A lysine projects from a helix of the target, a bacterial two-component response regulator, offering a binder both a positive charge and a long hydrocarbon stem to lean against. The binder here is a nanobody. All structures and outcomes are computed, so read every effect on binding as a prediction, not a measurement.

Target sequence, possibly one domain of the protein: MGNETVHVIIIDDEDMVRINLADFLEDEGYVVSHVKSGEEGLELIKKQAYNVAIVDMRLPGIDGNTFILKACAVQPALKYLIHTGSADYTLPEELKMLGICPASILYKPVQDMDIIKAGVVNLLR

Starting nanobody: DVQLVESGGGLVQPGGSLRLSCAASESIAGILILAWYRQGPGEQRELVAVITDDGIAHYADSVKGRFTISRDNAKNMVYLLMSNLRPEDTAVYYCNRSSYGPWGQGTQVTVSS

Predicted structure:
């Protein structure tokens, strides 16, 4: 019962960032969904299984921290890559409690998109 | 700024139960995340449980299955129901919306025979 295809969901309200990231990951062979808000992200994960979520921490409505706390209840196996524009962002204790590591934080702008792919690969090994 | 006041601590025997309360000075309905922390003697403060605005809860491994966090937005209250208490649960317990404060006085829980 193996699923060889990796499914990624991107939650990011910046159109250029979100679409460029989705295009890159699709070219790398991932199946990608992308949404502009945490609320839309939660609706998708209720309908479809994902392996990795790439989460912008500043979102309209619920923030990325709250998205992750809620999403873990829906899909406990989902892994998270944090993609944040806040250079001083540090991982809050509630996310550490879920097993999320500081190594899963990528600060915008990411100079080489291969860094994002490496982040996804690392989360899945 | 919301003021949070802890109560309900006390002395209890191992295996016993306590319910801690956290009273907010104003509405918590718009507060997306509320949590309980604890600090044992000579230890750093640690996160015990967290609850989202719609009731989704997560727990530290050390308390899973024994502690239950809940919130009552109508009463502006957060609770921690602690059961099957152990000596290592001895600590001052705090509720807060962030891990860096400001902190209230907390409520002391002491588990000993």

Numbering is sequential along each chain and follows no antibody scheme. The lysine is the target's Lys70, and the nanobody's CDR2 loop gathers around it: Asp53 and Asp54 form salt bridges with it, while Thr52, Asp54 and Ile56 rest against it. The target's Leu69 meets the nanobody's Ile33 and His58. Farther along the site, the nanobody's Leu47, Val50 and Ser99 cover a patch made of the target's Glu93, Glu94 and Met97.

Each step makes substitutions in the baseline, the best design so far, which is initially the starting nanobody.

## Step 1: Asp54 and Tyr59

With glutamate in place of Asp54 and glutamate in place of Tyr59, the design scores far below the baseline. No reliable binding pose emerges, so there are no new contacts to read. Asp54 both touches and pairs with the target's Lys70, whereas Tyr59 only grazes the target's Met97. Glutamate keeps the charge at 54 but adds a carbon, which may misplace the acid group. Either substitution could be responsible.

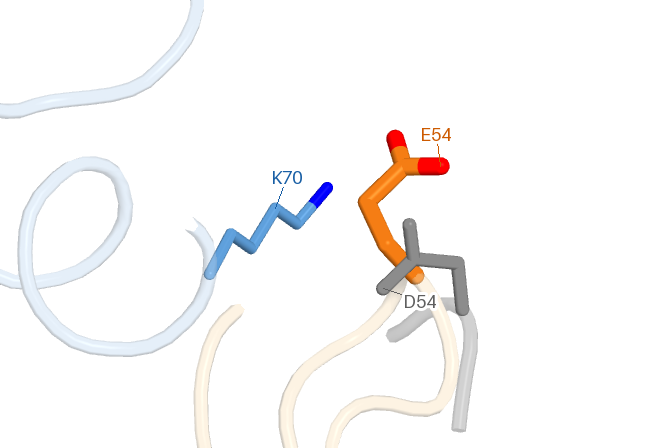
Glutamate in place of Asp54, overlaid on the baseline pose near Lys70, with the old side chain gray, the new one orange and target residues blue. In every panel, a dashed line is a polar contact in that particular model; the description keeps to bonds found in a majority of the models.

## Step 2: Val50 and Tyr59

Phenylalanine in place of Val50, together with aspartate in place of Tyr59, scores far below the baseline. Again the model cannot place the nanobody with confidence. Val50 sits against the target's Glu94 and Met97, where a large ring may not fit, although the simultaneous exchange of a ring for a charge at 59 could matter as much.

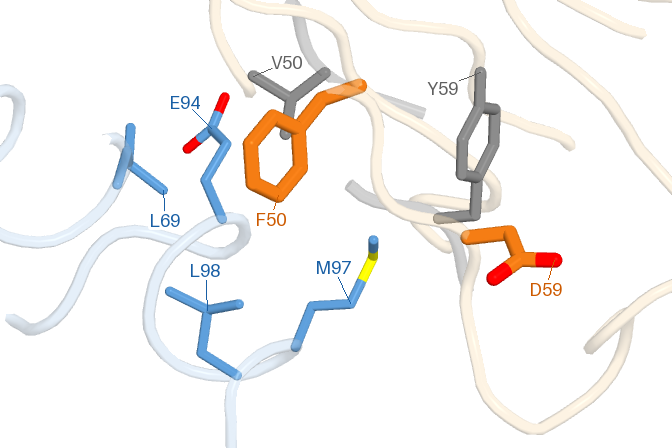
Phenylalanine in place of Val50 and aspartate in place of Tyr59, with the target's Leu69, Glu94, Met97 and Leu98.

## Step 3: Leu34 and Tyr100

This step puts methionine in place of Leu34 in CDR1 and aspartate in place of Tyr100 in CDR3. The variant scores above the baseline and replaces it. Neither position touches the target consistently, before or after, so the contacts do not explain the gain, and we cannot divide it between the substitutions.

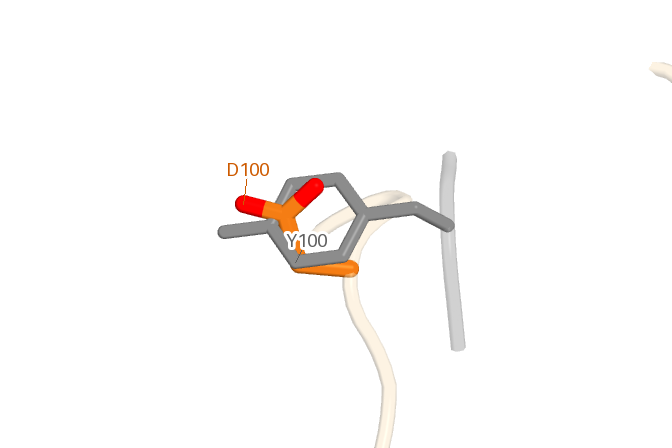
Aspartate in place of Tyr100, with no target residue near enough to draw.

## Step 4: Thr52 and Tyr59

Serine in place of Thr52 and leucine in place of Tyr59 give a design that scores far below the baseline. Its position on the target is uncertain. Thr52 lies against the target's Lys70, and serine keeps the hydroxyl while dropping the methyl group. That might loosen a close fit, but the loss of the aromatic ring at 59 is another candidate.

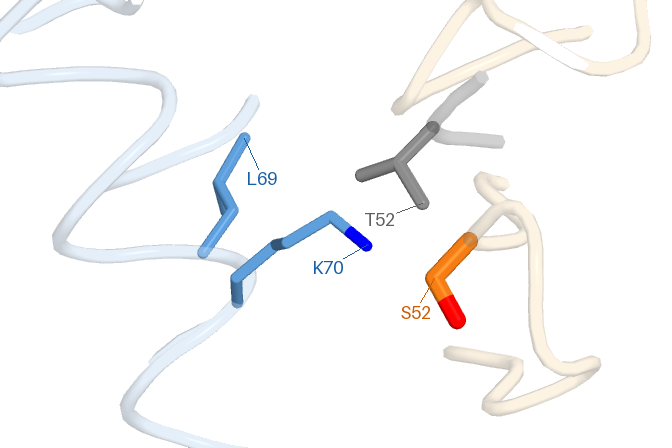
Serine in place of Thr52, beside the target's Leu69 and Lys70.

## Step 5: Ile33 and Ile56

Given leucine in place of Ile33 and glutamate in place of Ile56, the nanobody scores far below the baseline. No dependable pose remains. Ile33 contacts the target's Leu69, and leucine moves the branch in that side chain. Ile56 covers the target's Lys70 and Ala73. An acid near a lysine looks attractive, but glutamate gives up hydrophobic surface and may crowd the nearby aspartates with more negative charge. The two effects cannot be separated here.

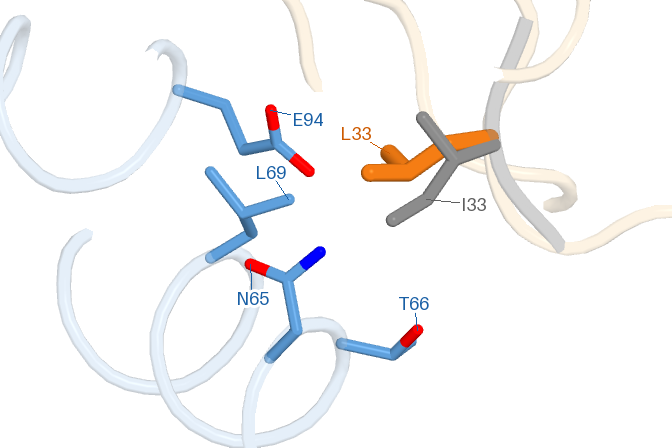
Leucine in place of Ile33, overlaid on the baseline pose among the target's Asn65, Thr66, Leu69 and Glu94.

## Step 6: Asp53

Proline in place of Asp53, on its own, scores far below the baseline. The model finds no convincing pose, and this time a single substitution accounts for it. Proline cannot make the aspartate's salt bridge to the target's Lys70. It also restricts the backbone, so the cause could be the missing charge, a distorted CDR2, or both.

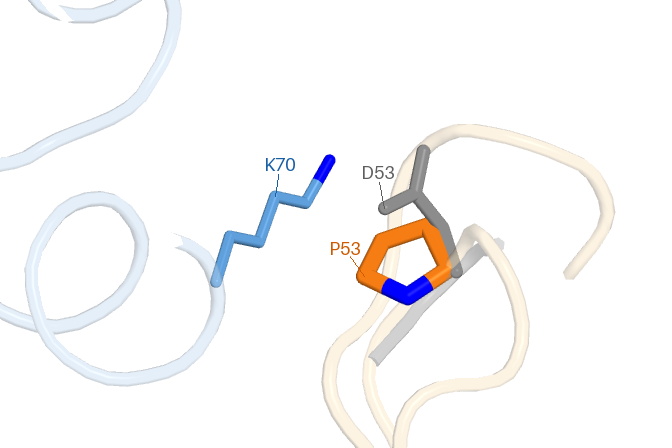
Proline in place of Asp53, overlaid on the baseline pose next to the target's Lys70.

## Step 7: Ile33 and Asp53

Next come leucine in place of Ile33 and threonine in place of Asp53, and the pair scores far below the baseline. The pose is again unresolved. Threonine is gentler on a backbone than proline, yet it too lacks a charge to pair with the target's Lys70. That fits a need for the salt bridge, though leucine at 33, facing the target's Leu69, also appears in step 5 and may contribute.

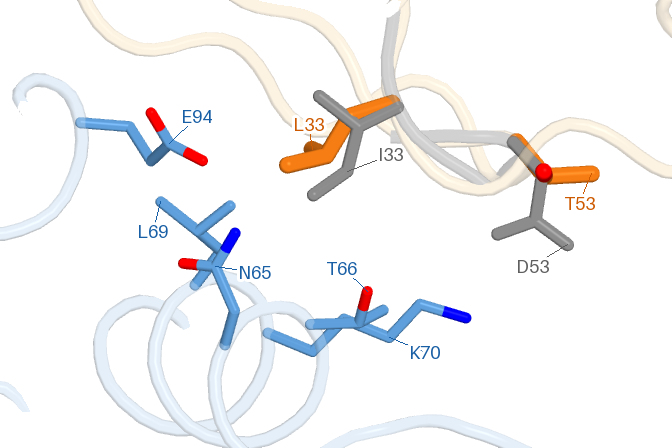
Leucine in place of Ile33 and threonine in place of Asp53, overlaid on the baseline pose near the target's Leu69 and Lys70.

## Step 8: Asp54 and Tyr59

A variant with glutamate in place of Asp54 and histidine in place of Tyr59 scores far below the baseline. It has no trustworthy pose. Unlike the variant in step 1, it keeps a ring near the target's Met97, yet it fares similarly. Suspicion falls on the shared glutamate, which may overreach the target's Lys70, but position 59 changes in both.

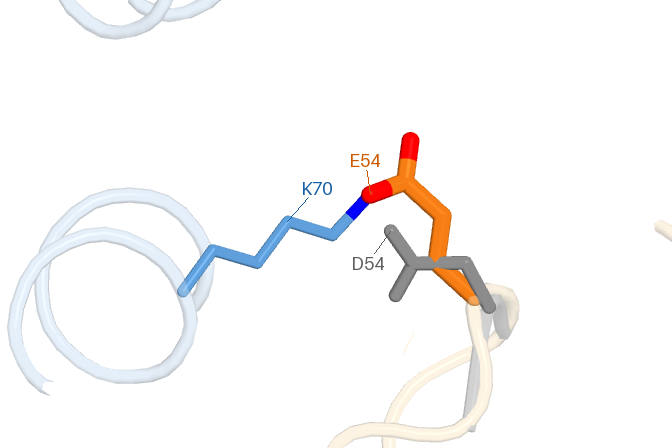
Glutamate in place of Asp54, overlaid on the baseline pose beside the target's Lys70.

## Step 9: Ser98

With aspartate in place of Ser98 in CDR3, the design scores above the baseline and is carried forward. The gain belongs to this substitution alone, but neither side chain makes a lasting contact with the target. An indirect effect on loop shape is possible, though the contacts offer no explanation.

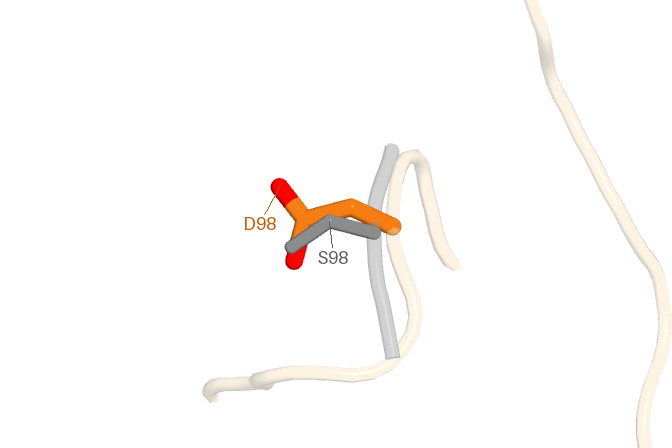
Aspartate in place of Ser98, with no target residue close enough to show.

## Step 10: Asp54 and Tyr59

Tryptophan in place of Asp54, paired with methionine in place of Tyr59, scores far below the baseline. The model settles on no clear arrangement. Tryptophan removes a charge partner of the target's Lys70 and adds considerable bulk. Together with the glutamate variants, this suggests that 54 suits a short acid, although it has never been changed without 59.

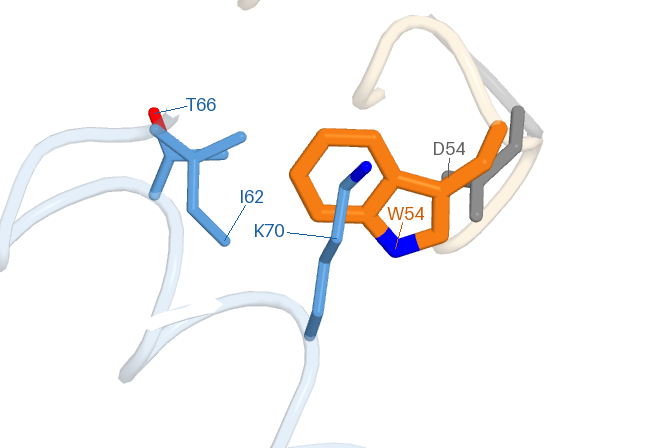
Tryptophan in place of Asp54, overlaid on the baseline pose with the target's Ile62, Thr66 and Lys70.

## Step 11: Ile33 and Tyr59

Here the substitutions are methionine in place of Ile33 and phenylalanine in place of Tyr59. The result scores above the baseline and takes over that role. Met33 keeps the contact with the target's Leu69 and also reaches its Glu94, while the nanobody's Thr52 now touches Leu69 too. Phe59 just brushes the target's Met97, as tyrosine does. An unbranched, flexible methionine may fill this space better than isoleucine or leucine, but neither substitution is tested alone.

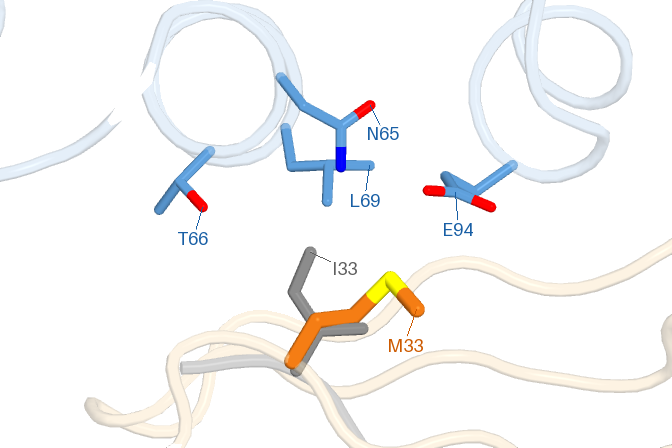
Methionine in place of Ile33, with the target's Asn65, Thr66, Leu69 and Glu94.

## Step 12: Leu32 and Thr52

Arginine in place of Leu32 and leucine in place of Thr52 leave the design scoring far below the baseline. Leu32 lies against the target's Ile62 and Thr66. Arginine keeps the Thr66 contact and adds a hydrogen bond to it, but gives up Ile62. Leu52 touches the target's Leu69 and Lys70 as threonine does, yet the nanobody's Met33 loses Leu69, perhaps displaced by the added bulk. The new hydrogen bond apparently cannot make up for the lost hydrophobic packing.

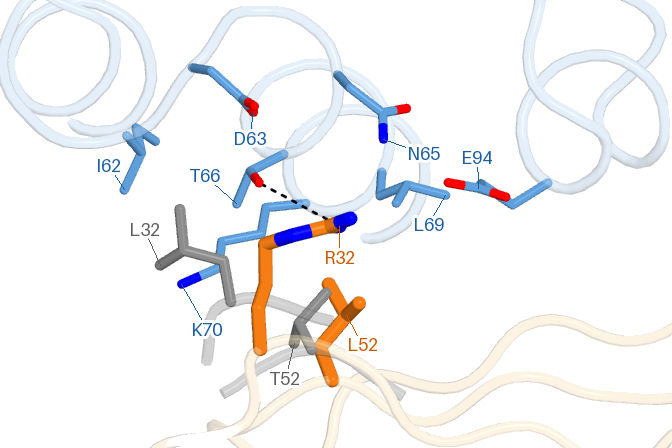
Arginine in place of Leu32 and leucine in place of Thr52, near the target's Ile62, Thr66, Leu69 and Lys70.

## Step 13: Phe59

Arginine in place of Phe59 scores below the baseline. Both side chains only skim the target's Met97, so the contacts do not account for the drop. Position 59 evidently matters anyway, perhaps by supporting CDR2 within the nanobody.

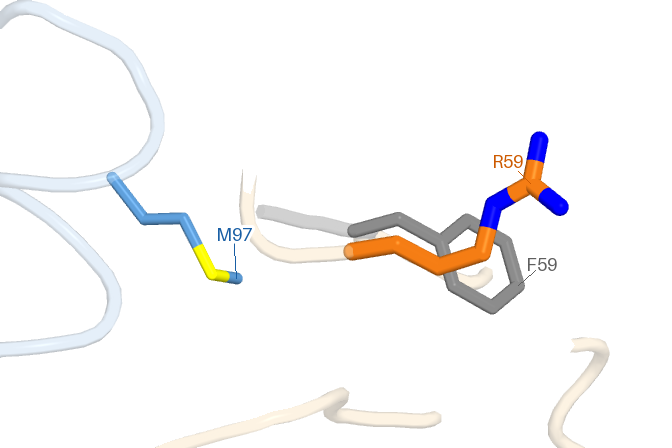
Arginine in place of Phe59, near the target's Met97.

## Step 14: Phe59

With tryptophan in place of Phe59, the design scores below the baseline. The larger ring system has the same marginal contact with the target's Met97. Aromatic character alone thus seems insufficient, and phenylalanine's size may suit the local structure better.

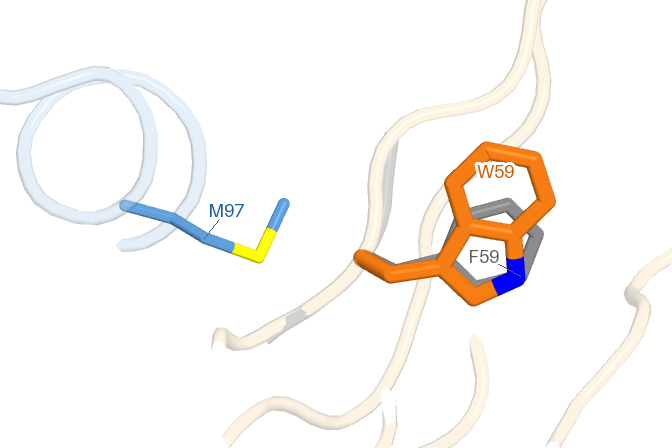
Tryptophan in place of Phe59, near the target's Met97.

## Step 15: Leu32 and Asp53

Combining phenylalanine in place of Leu32 with serine in place of Asp53 gives a variant that scores far below the baseline. No credible pose is found. Serine, like proline and threonine, removes a salt bridge to the target's Lys70. Phenylalanine stays hydrophobic but may be too large where leucine meets the target's Ile62 and Thr66, and its share of the loss is unknown.

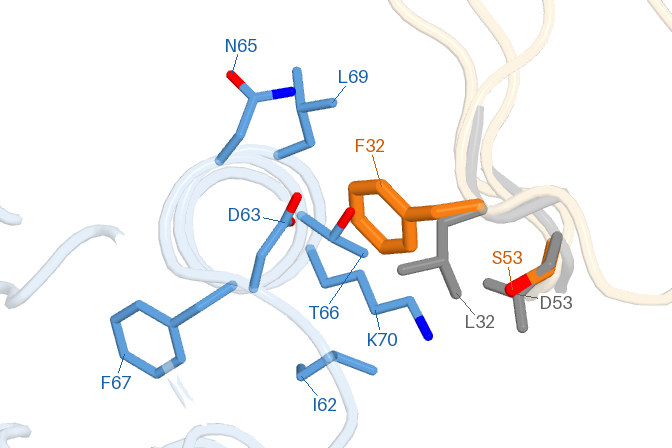
Phenylalanine in place of Leu32 and serine in place of Asp53, overlaid on the baseline pose near the target's Ile62, Thr66 and Lys70.

## Step 16: Leu32 and Phe59

Glycine in place of Leu32, with tyrosine in place of Phe59, scores far below the baseline. Lacking a side chain, Gly32 loses the target's Ile62 and scarcely reaches its Thr66. The restored tyrosine grazes the target's Met97 just as phenylalanine does. Since earlier baselines carry that tyrosine, the missing leucine is the likelier main cause, though it is not isolated.

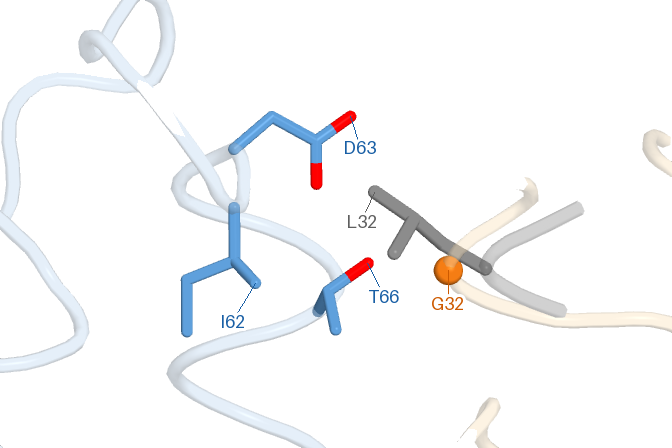
Glycine in place of Leu32, beside the target's Ile62, Asp63 and Thr66.

## The resulting design

The best design is the one from step 11. It carries Met33, Met34, Phe59, Asp98 and Asp100 and scores far above the starting nanobody, with a predicted interface of moderate confidence.

Its sequence: DVQLVESGGGLVQPGGSLRLSCAASESIAGILMMAWYRQGPGEQRELVAVITDDGIAHFADSVKGRFTISRDNAKNMVYLLMSNLRPEDTAVYYCNRDSDGPWGQGTQVTVSS

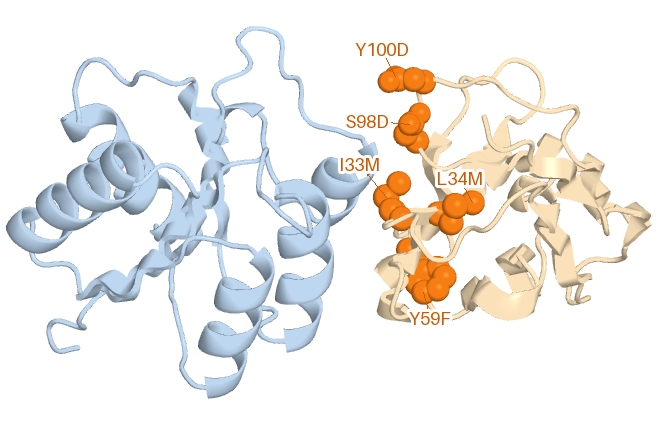
The whole final complex, with the target pale blue, the nanobody pale orange and the side chains that differ from the start as orange spheres.

## What this target wants

The predictions favor short acids at nanobody positions 53 and 54 to pair with the target's Lys70, flanked by a compact threonine at 52 and a hydrophobic isoleucine at 56. They favor leucine at 32 against the target's Ile62 and Thr66, and methionine at 33 against its Leu69 and Glu94. Leu47 and Val50 provide aliphatic cover for the target's Met97. His58 hydrogen-bonds to the backbone of the target's Leu69 and touches its Leu98, though neither His58 nor Leu47 is tested.

Away from the main contacts, the predictions favor phenylalanine over arginine or tryptophan at nanobody position 59, aspartate at 98, and Met34 with Asp100 as a pair.

They argue against removing or lengthening the acids around Lys70, resizing 52, adding bulk at 50, charging 56, putting leucine at 33 or replacing Leu32. Most of these cautions rest on paired substitutions, so they are less secure than the warning against proline at 53.